# Shaping a nanobody to a GIY-YIG nuclease

A proline, its ring exposed where a strand gave way to a loop, was the landmark of this site on a GIY-YIG nuclease family protein from Actinomycetaceae. The binder was a nanobody, numbered here sequentially along its chain, as is the target. All structures and outcomes were computed, and no experiment supports the verdicts on binding.

Target sequence: MTYSDSTSLGQMNLKYLRFNVSQLKSISALIPERRRGIYILQFFNGEFYVGQAQNVVTRFAQHRHSHTNHHEAWDDIEKLWFMPVPQDLDLTRIENSEIRRFRESGKPLRNRALN

Starting nanobody: QVQLQESGGGLVQAGGSLRLSCAASGSISSVITMGWYRQAPGKQRELVAAIVGDDLRNYANSVKGRFTISRDNAANTVYLQMNSLKPEDTAVYYCNVYLFTGRYNVARYWGQGTQVTVSS

In silico complex, binder last:
């Protein structure tokens, strides 16, 4: 079963911008401002990663250029989802809420388990 | 364009309650956040409460337990129930929305503000 067909992600399209593989090379032009928020990496193998960033364009570049095993794992990114969040809201609280929501829906996460 | 209409401000004694409303109208597609900010004279505008995504409610520490944010999706309206009001809650309260206005367009809209004055 693949999570790329999830209806819950389709409903989340109302809150997240979606970028497929072909758009990721142009991500700085597609998100020229309001780059702070929550991002979700969707992988071709049906796994997800939920993260936060002060600047999602820079954060995505860091994921791709890491010299760790993370670099190799991120080569199979299918989609990037991005929810812009204003400066004065707590990204960590929102990120933790999104991780819990994904786990409760049964979606496989590459994130380490919440403690 | 999106228009925000605020109501419910006024003068109230300490310990009292007020309910603020903000109705959003116009070209509303997808709401990312809806919330309330306030600005007291000589101070910077600060977050009071926000709804993020579908159901995550975020409150400033100074109002937790006293204020409740809610919304009516059918009416595109956000509410702030303010209980146990204190003189330090005196401020102009602003409605704010963060939303998608097109495929890649994100915009932030502010209401004109409503005065809340809490007398001792």
């Amino acid at each position: 079963m693949t999570y790329s067909d999830s209806t819950s992600l389709g409903q989340m399209n109302l809150k997240y911008l979606r970028f497929n593989v072909s758009q990721l090379k142009s991500i700085s032009a597609l998100i020229p401002e309001r780059r702070r928020g929550i991002y979700i990496l969707q992988f071709f193998n049906g796994e997800f990663y939920v993260g936060q960033a002060q600047n999602v364009v820079t954060r995505f570049a860091q994921h791709r250029h890491s010299h760790t095993n993370h670099h190799e794992a991120w080569d199979d990114i299918e989609k990037l989802w991005f929810m812009p969040v204003p400066q004065d809201l707590d990204l960590t609280r929102i990120e933790n809420s999104e991780i819990r929501r994904f786990r409760e829906s049964g979606k496989p996460l590459r994130n380490r388990a919440l403690n | 364009q999106v228009q925000l209409q605020e109501s419910g401000g006024g003068l109230v004694q300490a310990g009292g309650s007020l309910r603020l409303s903000c109705a959003a109208s116009g070209s509303i597609s997808s709401v990312i956040t809806m919330g309330w900010y306030r600005q007291a004279p000589g101070k910077q505008r600060e977050l009071v409460a926000a709804i993020v995504g579908d159901d995550l409610r975020n409150y400033a520490n100074s109002v937790k337990g006293r204020f409740t944010i809610s919304r009516d999706n059918a009416a595109n309206t956000v509410y702030l129930q303010m209980n146990s009001l204190k003189p330090e809650d005196t401020a102009v309260y602003y409605c704010n929305v963060y939303l998608f206005t097109g495929r890649y367009n994100v915009a932030r809209y502010w209401g004109q503000g409503t005065q809340v004055t809490v007398s001792s």

That proline, the target's Pro84, lay against the binder's Ile32 in CDR1 and Tyr98, Phe100 and Val106 in CDR3. The binder's CDR2 reached a target helix bearing Arg93, Ile94 and Ser97. Each variant was built on the running best and compared with it, beginning with this starting design.

## 1. p.Tyr98Lys and p.Arg108Lys

These CDR3 edits were predicted to be strongly deleterious. Tyr98 had covered the target's Pro84, Val85 and Pro86, while Arg108 had formed a salt bridge with its Asp88. The variant could not be placed reliably, perhaps because a flexible, charged lysine made a poor cover for that nonpolar stretch.

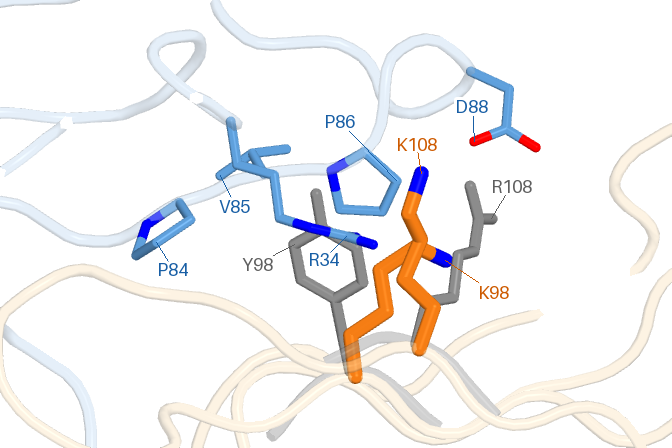
The p.Tyr98Lys and p.Arg108Lys edits laid onto the earlier pose, with old side chains gray, new ones orange and target residues, including Pro84 and Asp88, blue. In every panel, a dashed line is a polar contact in that particular model; some don't hold up in repeat predictions, and the text doesn't count them.

## 2. p.Thr33Ser and p.Tyr98Phe

This pair was predicted to be beneficial and became the running best. Ser33 in CDR1, like the threonine, only grazed the target's Pro86 and Leu89, and Phe98 kept the tyrosine's contacts. Shedding a hydroxyl may have suited the nonpolar surface, but the unchanged contacts did not explain the gain.

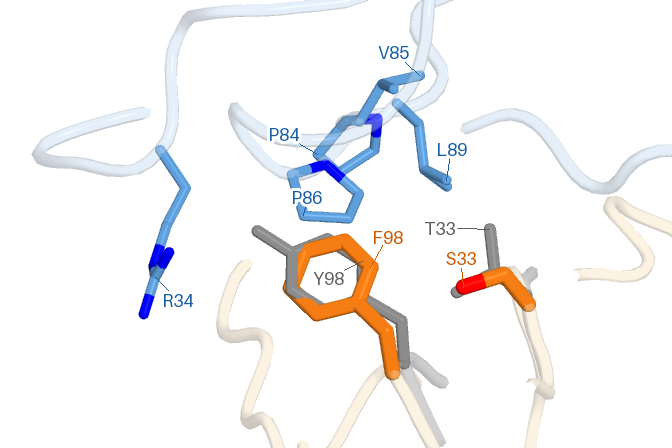
The p.Tyr98Phe and p.Thr33Ser edits near target Pro84, Pro86 and Leu89.

## 3. p.Ser30Thr and p.Arg108Lys

The prediction was strongly deleterious, with no dependable binding arrangement. Ser30 in CDR1 had only brushed the target's Lys15, whereas Arg108 had engaged its Pro86 and Asp88. Lysine kept the charge but may not have reproduced arginine's geometry, although the threonine could also have been responsible.

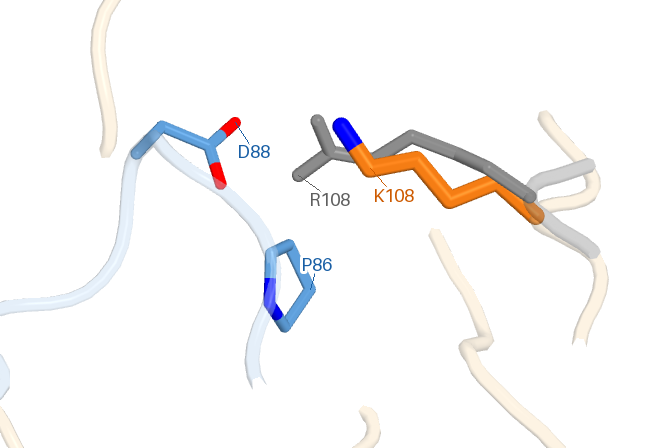
The p.Arg108Lys edit beside target Pro86 and Asp88.

## 4. p.Phe98Glu and p.Phe100Gln

Together these were predicted to be highly deleterious. Both binder rings had rested on the target's Pro84, with Phe100 also reaching its Leu17. Polar replacements probably gave up much of that hydrophobic contact, and the modelled complex became uncertain.

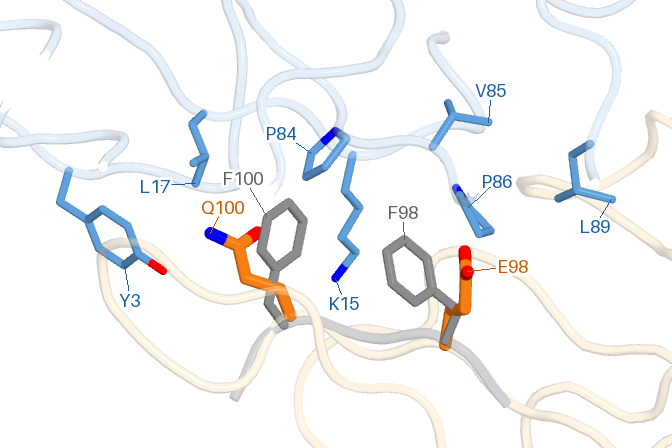
The p.Phe98Glu and p.Phe100Gln edits laid onto the earlier pose, near target Leu17, Pro84 and Pro86.

## 5. p.Phe98Ile and p.Val106Ile

A strongly deleterious effect was predicted, and no clear pose emerged. Phe98 had spanned the target's Pro84 to Pro86, and Val106 had met its Arg34 and Pro84. Both positions stayed hydrophobic, so shape probably mattered: isoleucine lacks a flat face and is bulkier than valine.

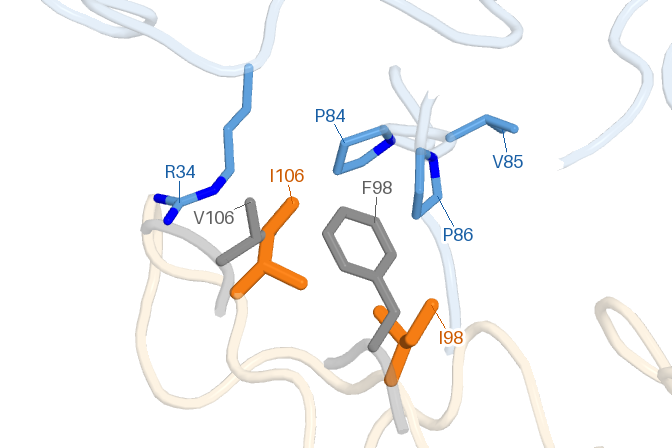
The p.Phe98Ile and p.Val106Ile edits around target Arg34, Pro84 and Pro86.

## 6. p.Phe98Arg and p.Arg108Asp

This variant was predicted to be severely deleterious. It put a charge where the binder's ring had covered the target's prolines and reversed the charge that had paired with its Asp88. With no trustworthy pose, the two effects could not be separated.

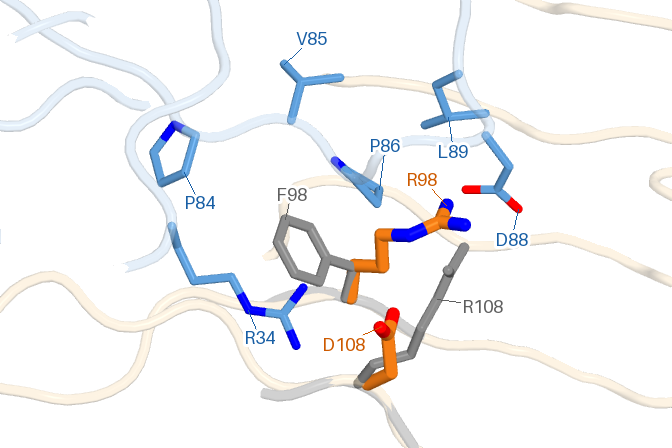
The p.Phe98Arg and p.Arg108Asp edits laid onto the earlier pose, near target Arg34, Pro86 and Asp88.

## 7. p.Ser30Asn and p.Asp54Ser

These edits were predicted to be neutral and were not kept. Asn30 brushed the target's Lys15 as serine had. In CDR2, Asp54 had lacked a steady partner, and Ser54 merely skimmed the target's Gln11, Met12 and Asn13. Such marginal contacts probably contributed little.

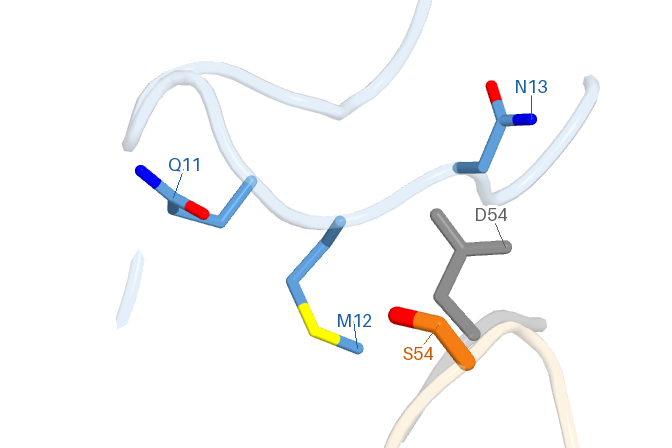
The p.Asp54Ser edit beside target Gln11, Met12 and Asn13.

## 8. p.Tyr59Phe and p.Phe100Gly

The pair was predicted to be strongly deleterious, leaving the binder's position unresolved. Tyr59 in CDR2 had scarcely reached the target's Arg93, but Phe100 had bridged its Leu17 and Pro84. Glycine, which removes the side chain and loosens the backbone, was the likelier cause.

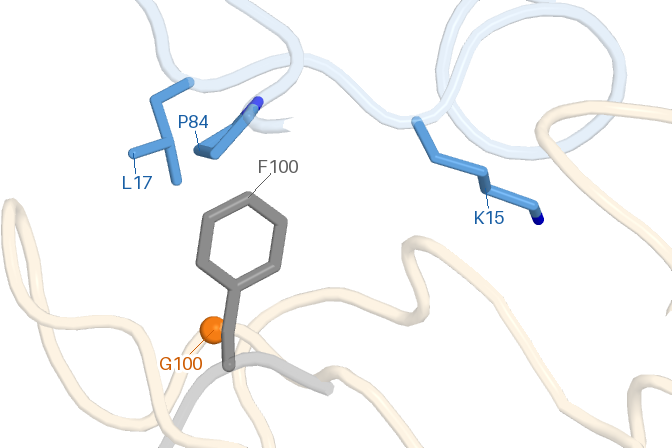
The p.Phe100Gly edit near target Lys15, Leu17 and Pro84.

## 9. p.Phe100His and p.Tyr104Glu

Here the predicted effect was heavily deleterious, and the variant found no convincing placement. Phe100 had lain against the target's Leu17 and Pro84, and Tyr104, also in CDR3, against its Leu17, Phe19 and Leu30. A smaller polar ring and a carboxylate probably matched this greasy patch poorly.

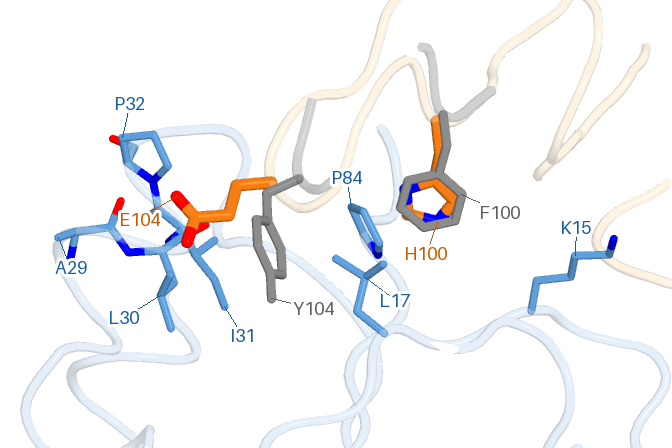
The p.Phe100His and p.Tyr104Glu edits laid onto the earlier pose, near target Leu17, Leu30 and Pro84.

## 10. p.Phe98Leu and p.Arg108Pro

These edits were predicted to be deleterious, with the pose left in doubt. Leucine offered the target's prolines a nonpolar surface but no ring. Proline at binder position 108 could not preserve the salt bridge to the target's Asp88 and may have strained CDR3.

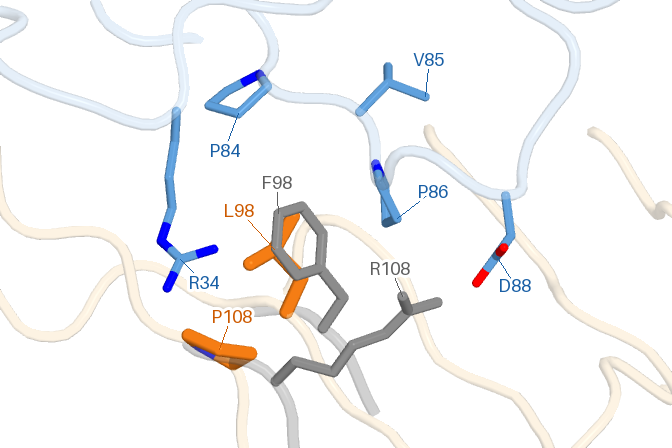
The p.Phe98Leu and p.Arg108Pro edits near target Pro84, Pro86 and Asp88.

## 11. p.Ser30Asn and p.Phe100Tyr

This combination was predicted to be strongly beneficial and became the running best. Tyr100 retained the contacts with the target's Leu17 and Pro84, leaned on its Lys15 and hydrogen bonded to that residue's backbone. The binder's Asp54 and Asp55 also gained hydrogen bonds to the target's Asn13, while Asn30 had no steady partner. The added hydroxyl plausibly anchored the ring, though the tyrosine was never tested alone.

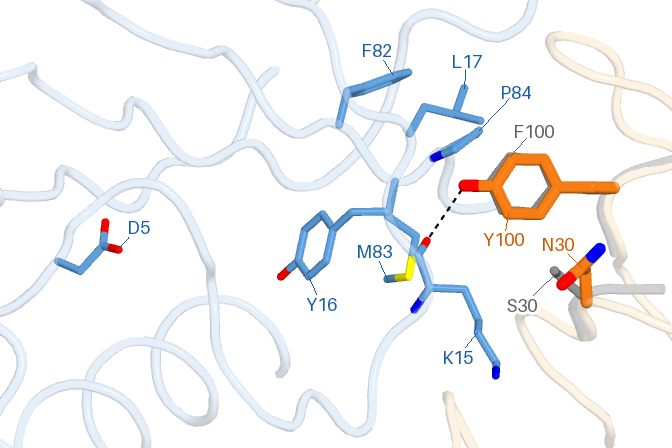
The p.Phe100Tyr and p.Ser30Asn edits with target Lys15, Leu17 and Pro84.

## 12. p.Ser29Phe and p.Asn58His

The outcome was predicted to be deleterious. Position 29 in CDR1 made no lasting contact before or after. His58 in CDR2 kept asparagine's contact with the target's Arg93 and added its Ile94, and Phe98 reached the target's Arg34. However, Asp55 lost its hydrogen bond to the target's Asn13, which may have outweighed those additions.

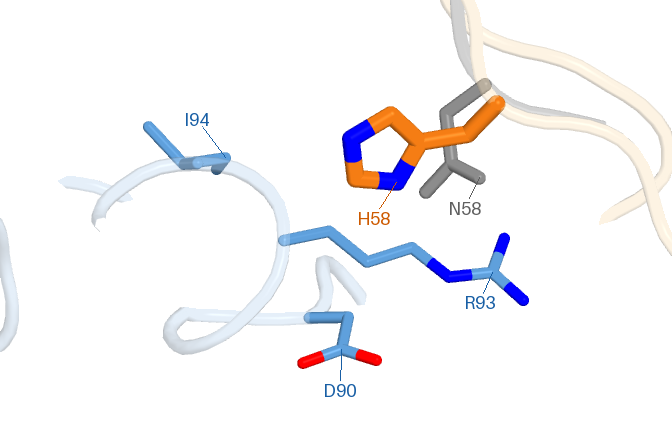
The p.Asn58His edit beside target Asp90, Arg93 and Ile94.

## 13. p.Gly53Asn and p.Phe98Arg

A severely deleterious result was predicted, without a credible pose. Gly53 in CDR2 had lightly touched the target's Asn13 and Leu14, where a side chain might crowd. Arginine again displaced the ring covering the target's prolines, and its presence in two poor variants suggested a mismatch.

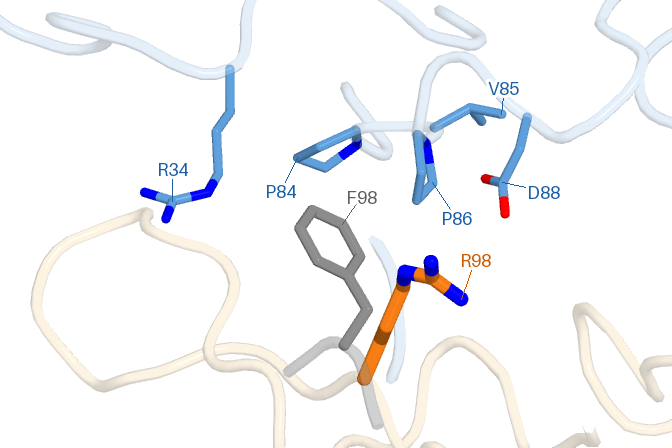
The p.Phe98Arg edit near target Arg34, Pro84 and Pro86.

## 14. p.Val52Ile and p.Arg108Asp

These edits were predicted to be beneficial and were carried into the running best. Val52 in CDR2 had met the target's Ile94; isoleucine also reached its Leu14 and Leu89, apparently filling a hydrophobic hollow. Position 108 switched salt-bridge partners from the target's Asp88 to its Arg34. The binder's Leu47 and Ala50 gained contacts with the target's Asp88 and Leu89 respectively, while Asp54 lost its backbone hydrogen bond. Since Asp108 was tolerated here, Arg98 became the likelier problem in variant 6.

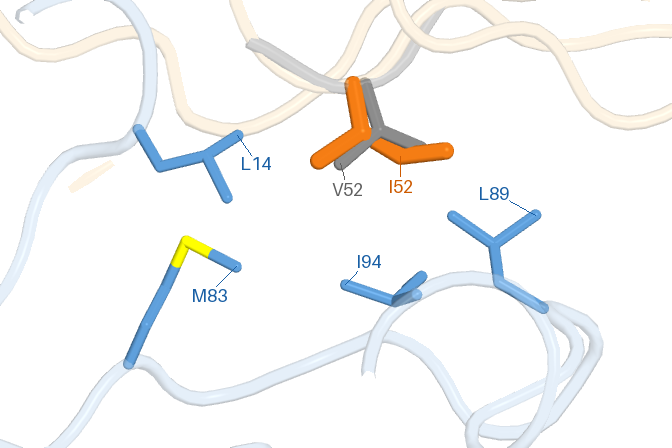
The p.Val52Ile edit among target Leu14, Met83, Leu89 and Ile94.

## 15. p.Ile32His and p.Phe98Tyr

The pair was predicted to be strongly deleterious. Ile32 had rested on the target's Met83 and Pro84; histidine instead hydrogen bonded to the backbone of its Lys15 and Pro84. The binder shifted, and of the three target residues under Phe98, Tyr98 held only Pro86. Asp55 gained a salt bridge to the target's Lys15, but Asn30 lost contacts it had by then formed with the target's first three residues. The new polar bonds apparently could not repay the disturbed fit.

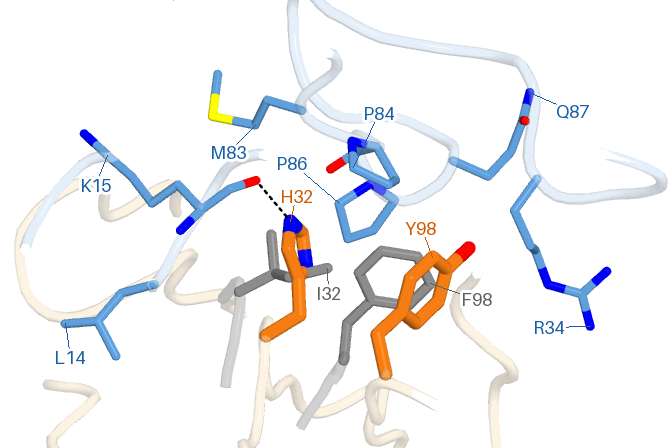
The p.Ile32His and p.Phe98Tyr edits near target Lys15, Met83, Pro84 and Pro86.

## 16. p.Ile52Phe and p.Asp54Gln

This variant was predicted to be deleterious. Phe52 kept the target's Leu89 and Ile94 but traded Leu14 for Met83, Val85 and Pro86. Gln54 only grazed the target's Asn13, on which aspartate had rested, and Asn30 lost its hold on the target's N-terminus. The larger ring may have unsettled neighbouring loops.

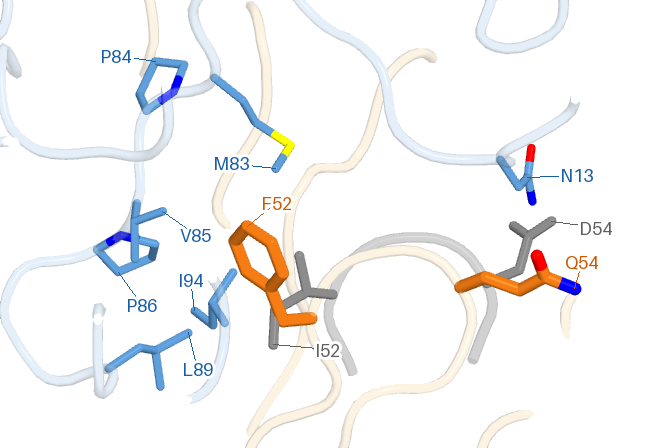
The p.Ile52Phe and p.Asp54Gln edits near target Asn13, Met83, Leu89 and Ile94.

## 17. p.Ser27Asp and p.Asn58Ser

These edits were predicted to be neutral, and the running best stood. Asp27 in CDR1 brushed the target's Met1, where serine had lacked any steady contact. Ser58 gave up asparagine's hydrogen bond to the backbone of the target's Asp90 and most contact with its Arg93, suggesting that neither was essential.

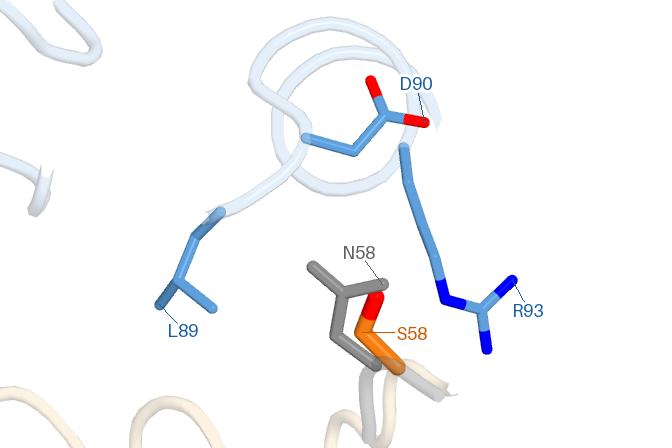
The p.Asn58Ser edit beside target Leu89, Asp90 and Arg93.

## The resulting design

The best design was variant 14, carrying p.Ser30Asn, p.Thr33Ser, p.Val52Ile, p.Tyr98Phe, p.Phe100Tyr and p.Arg108Asp. Its interface was confidently modelled and predicted to be far better than the starting one.

Final nanobody: QVQLQESGGGLVQAGGSLRLSCAASGSISNVISMGWYRQAPGKQRELVAAIIGDDLRNYANSVKGRFTISRDNAANTVYLQMNSLKPEDTAVYYCNVFLYTGRYNVADYWGQGTQVTVSS

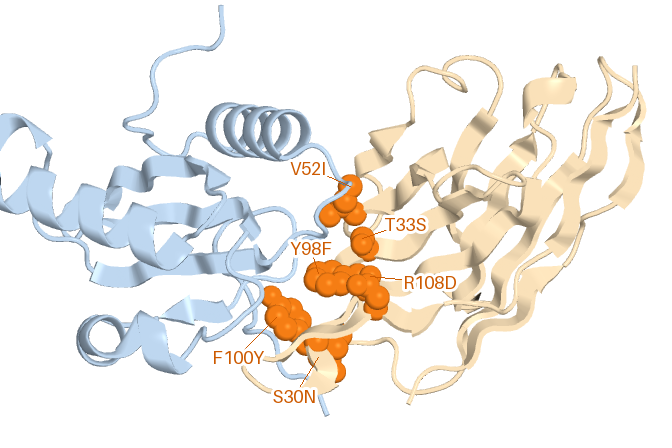
The whole final complex, with the target pale blue, the binder pale orange and side chains that differ from the start as orange spheres.

## What this target wants

The predictions favored nonpolar cover for the target's Met83 to Pro86, supplied by the binder's Ile32, Phe98 and Val106. They favored tyrosine at binder position 100, joining hydrophobic contact to a backbone hydrogen bond, and a medium branched side chain at 52, among the target's Leu14, Leu89 and Ile94. The binder's Tyr104 covered the target's Leu17, Phe19 and Leu30.

Around this core, the models favored well-placed polar partners: the binder's Asn30 at the target's N-terminus, Asp55 at its Asn13 and Asp108 at its Arg34. Arginine also served at 108, through the target's Asp88, whereas both lysine variants fared poorly.

Because edits came in pairs, these preferences remained inferences. The predictions argued against removing the ring at binder position 98, placing glycine, glutamine or histidine at 100, making 32 polar or 104 acidic, and oversizing 52. Added contacts were no guarantee of improvement when established ones were lost elsewhere.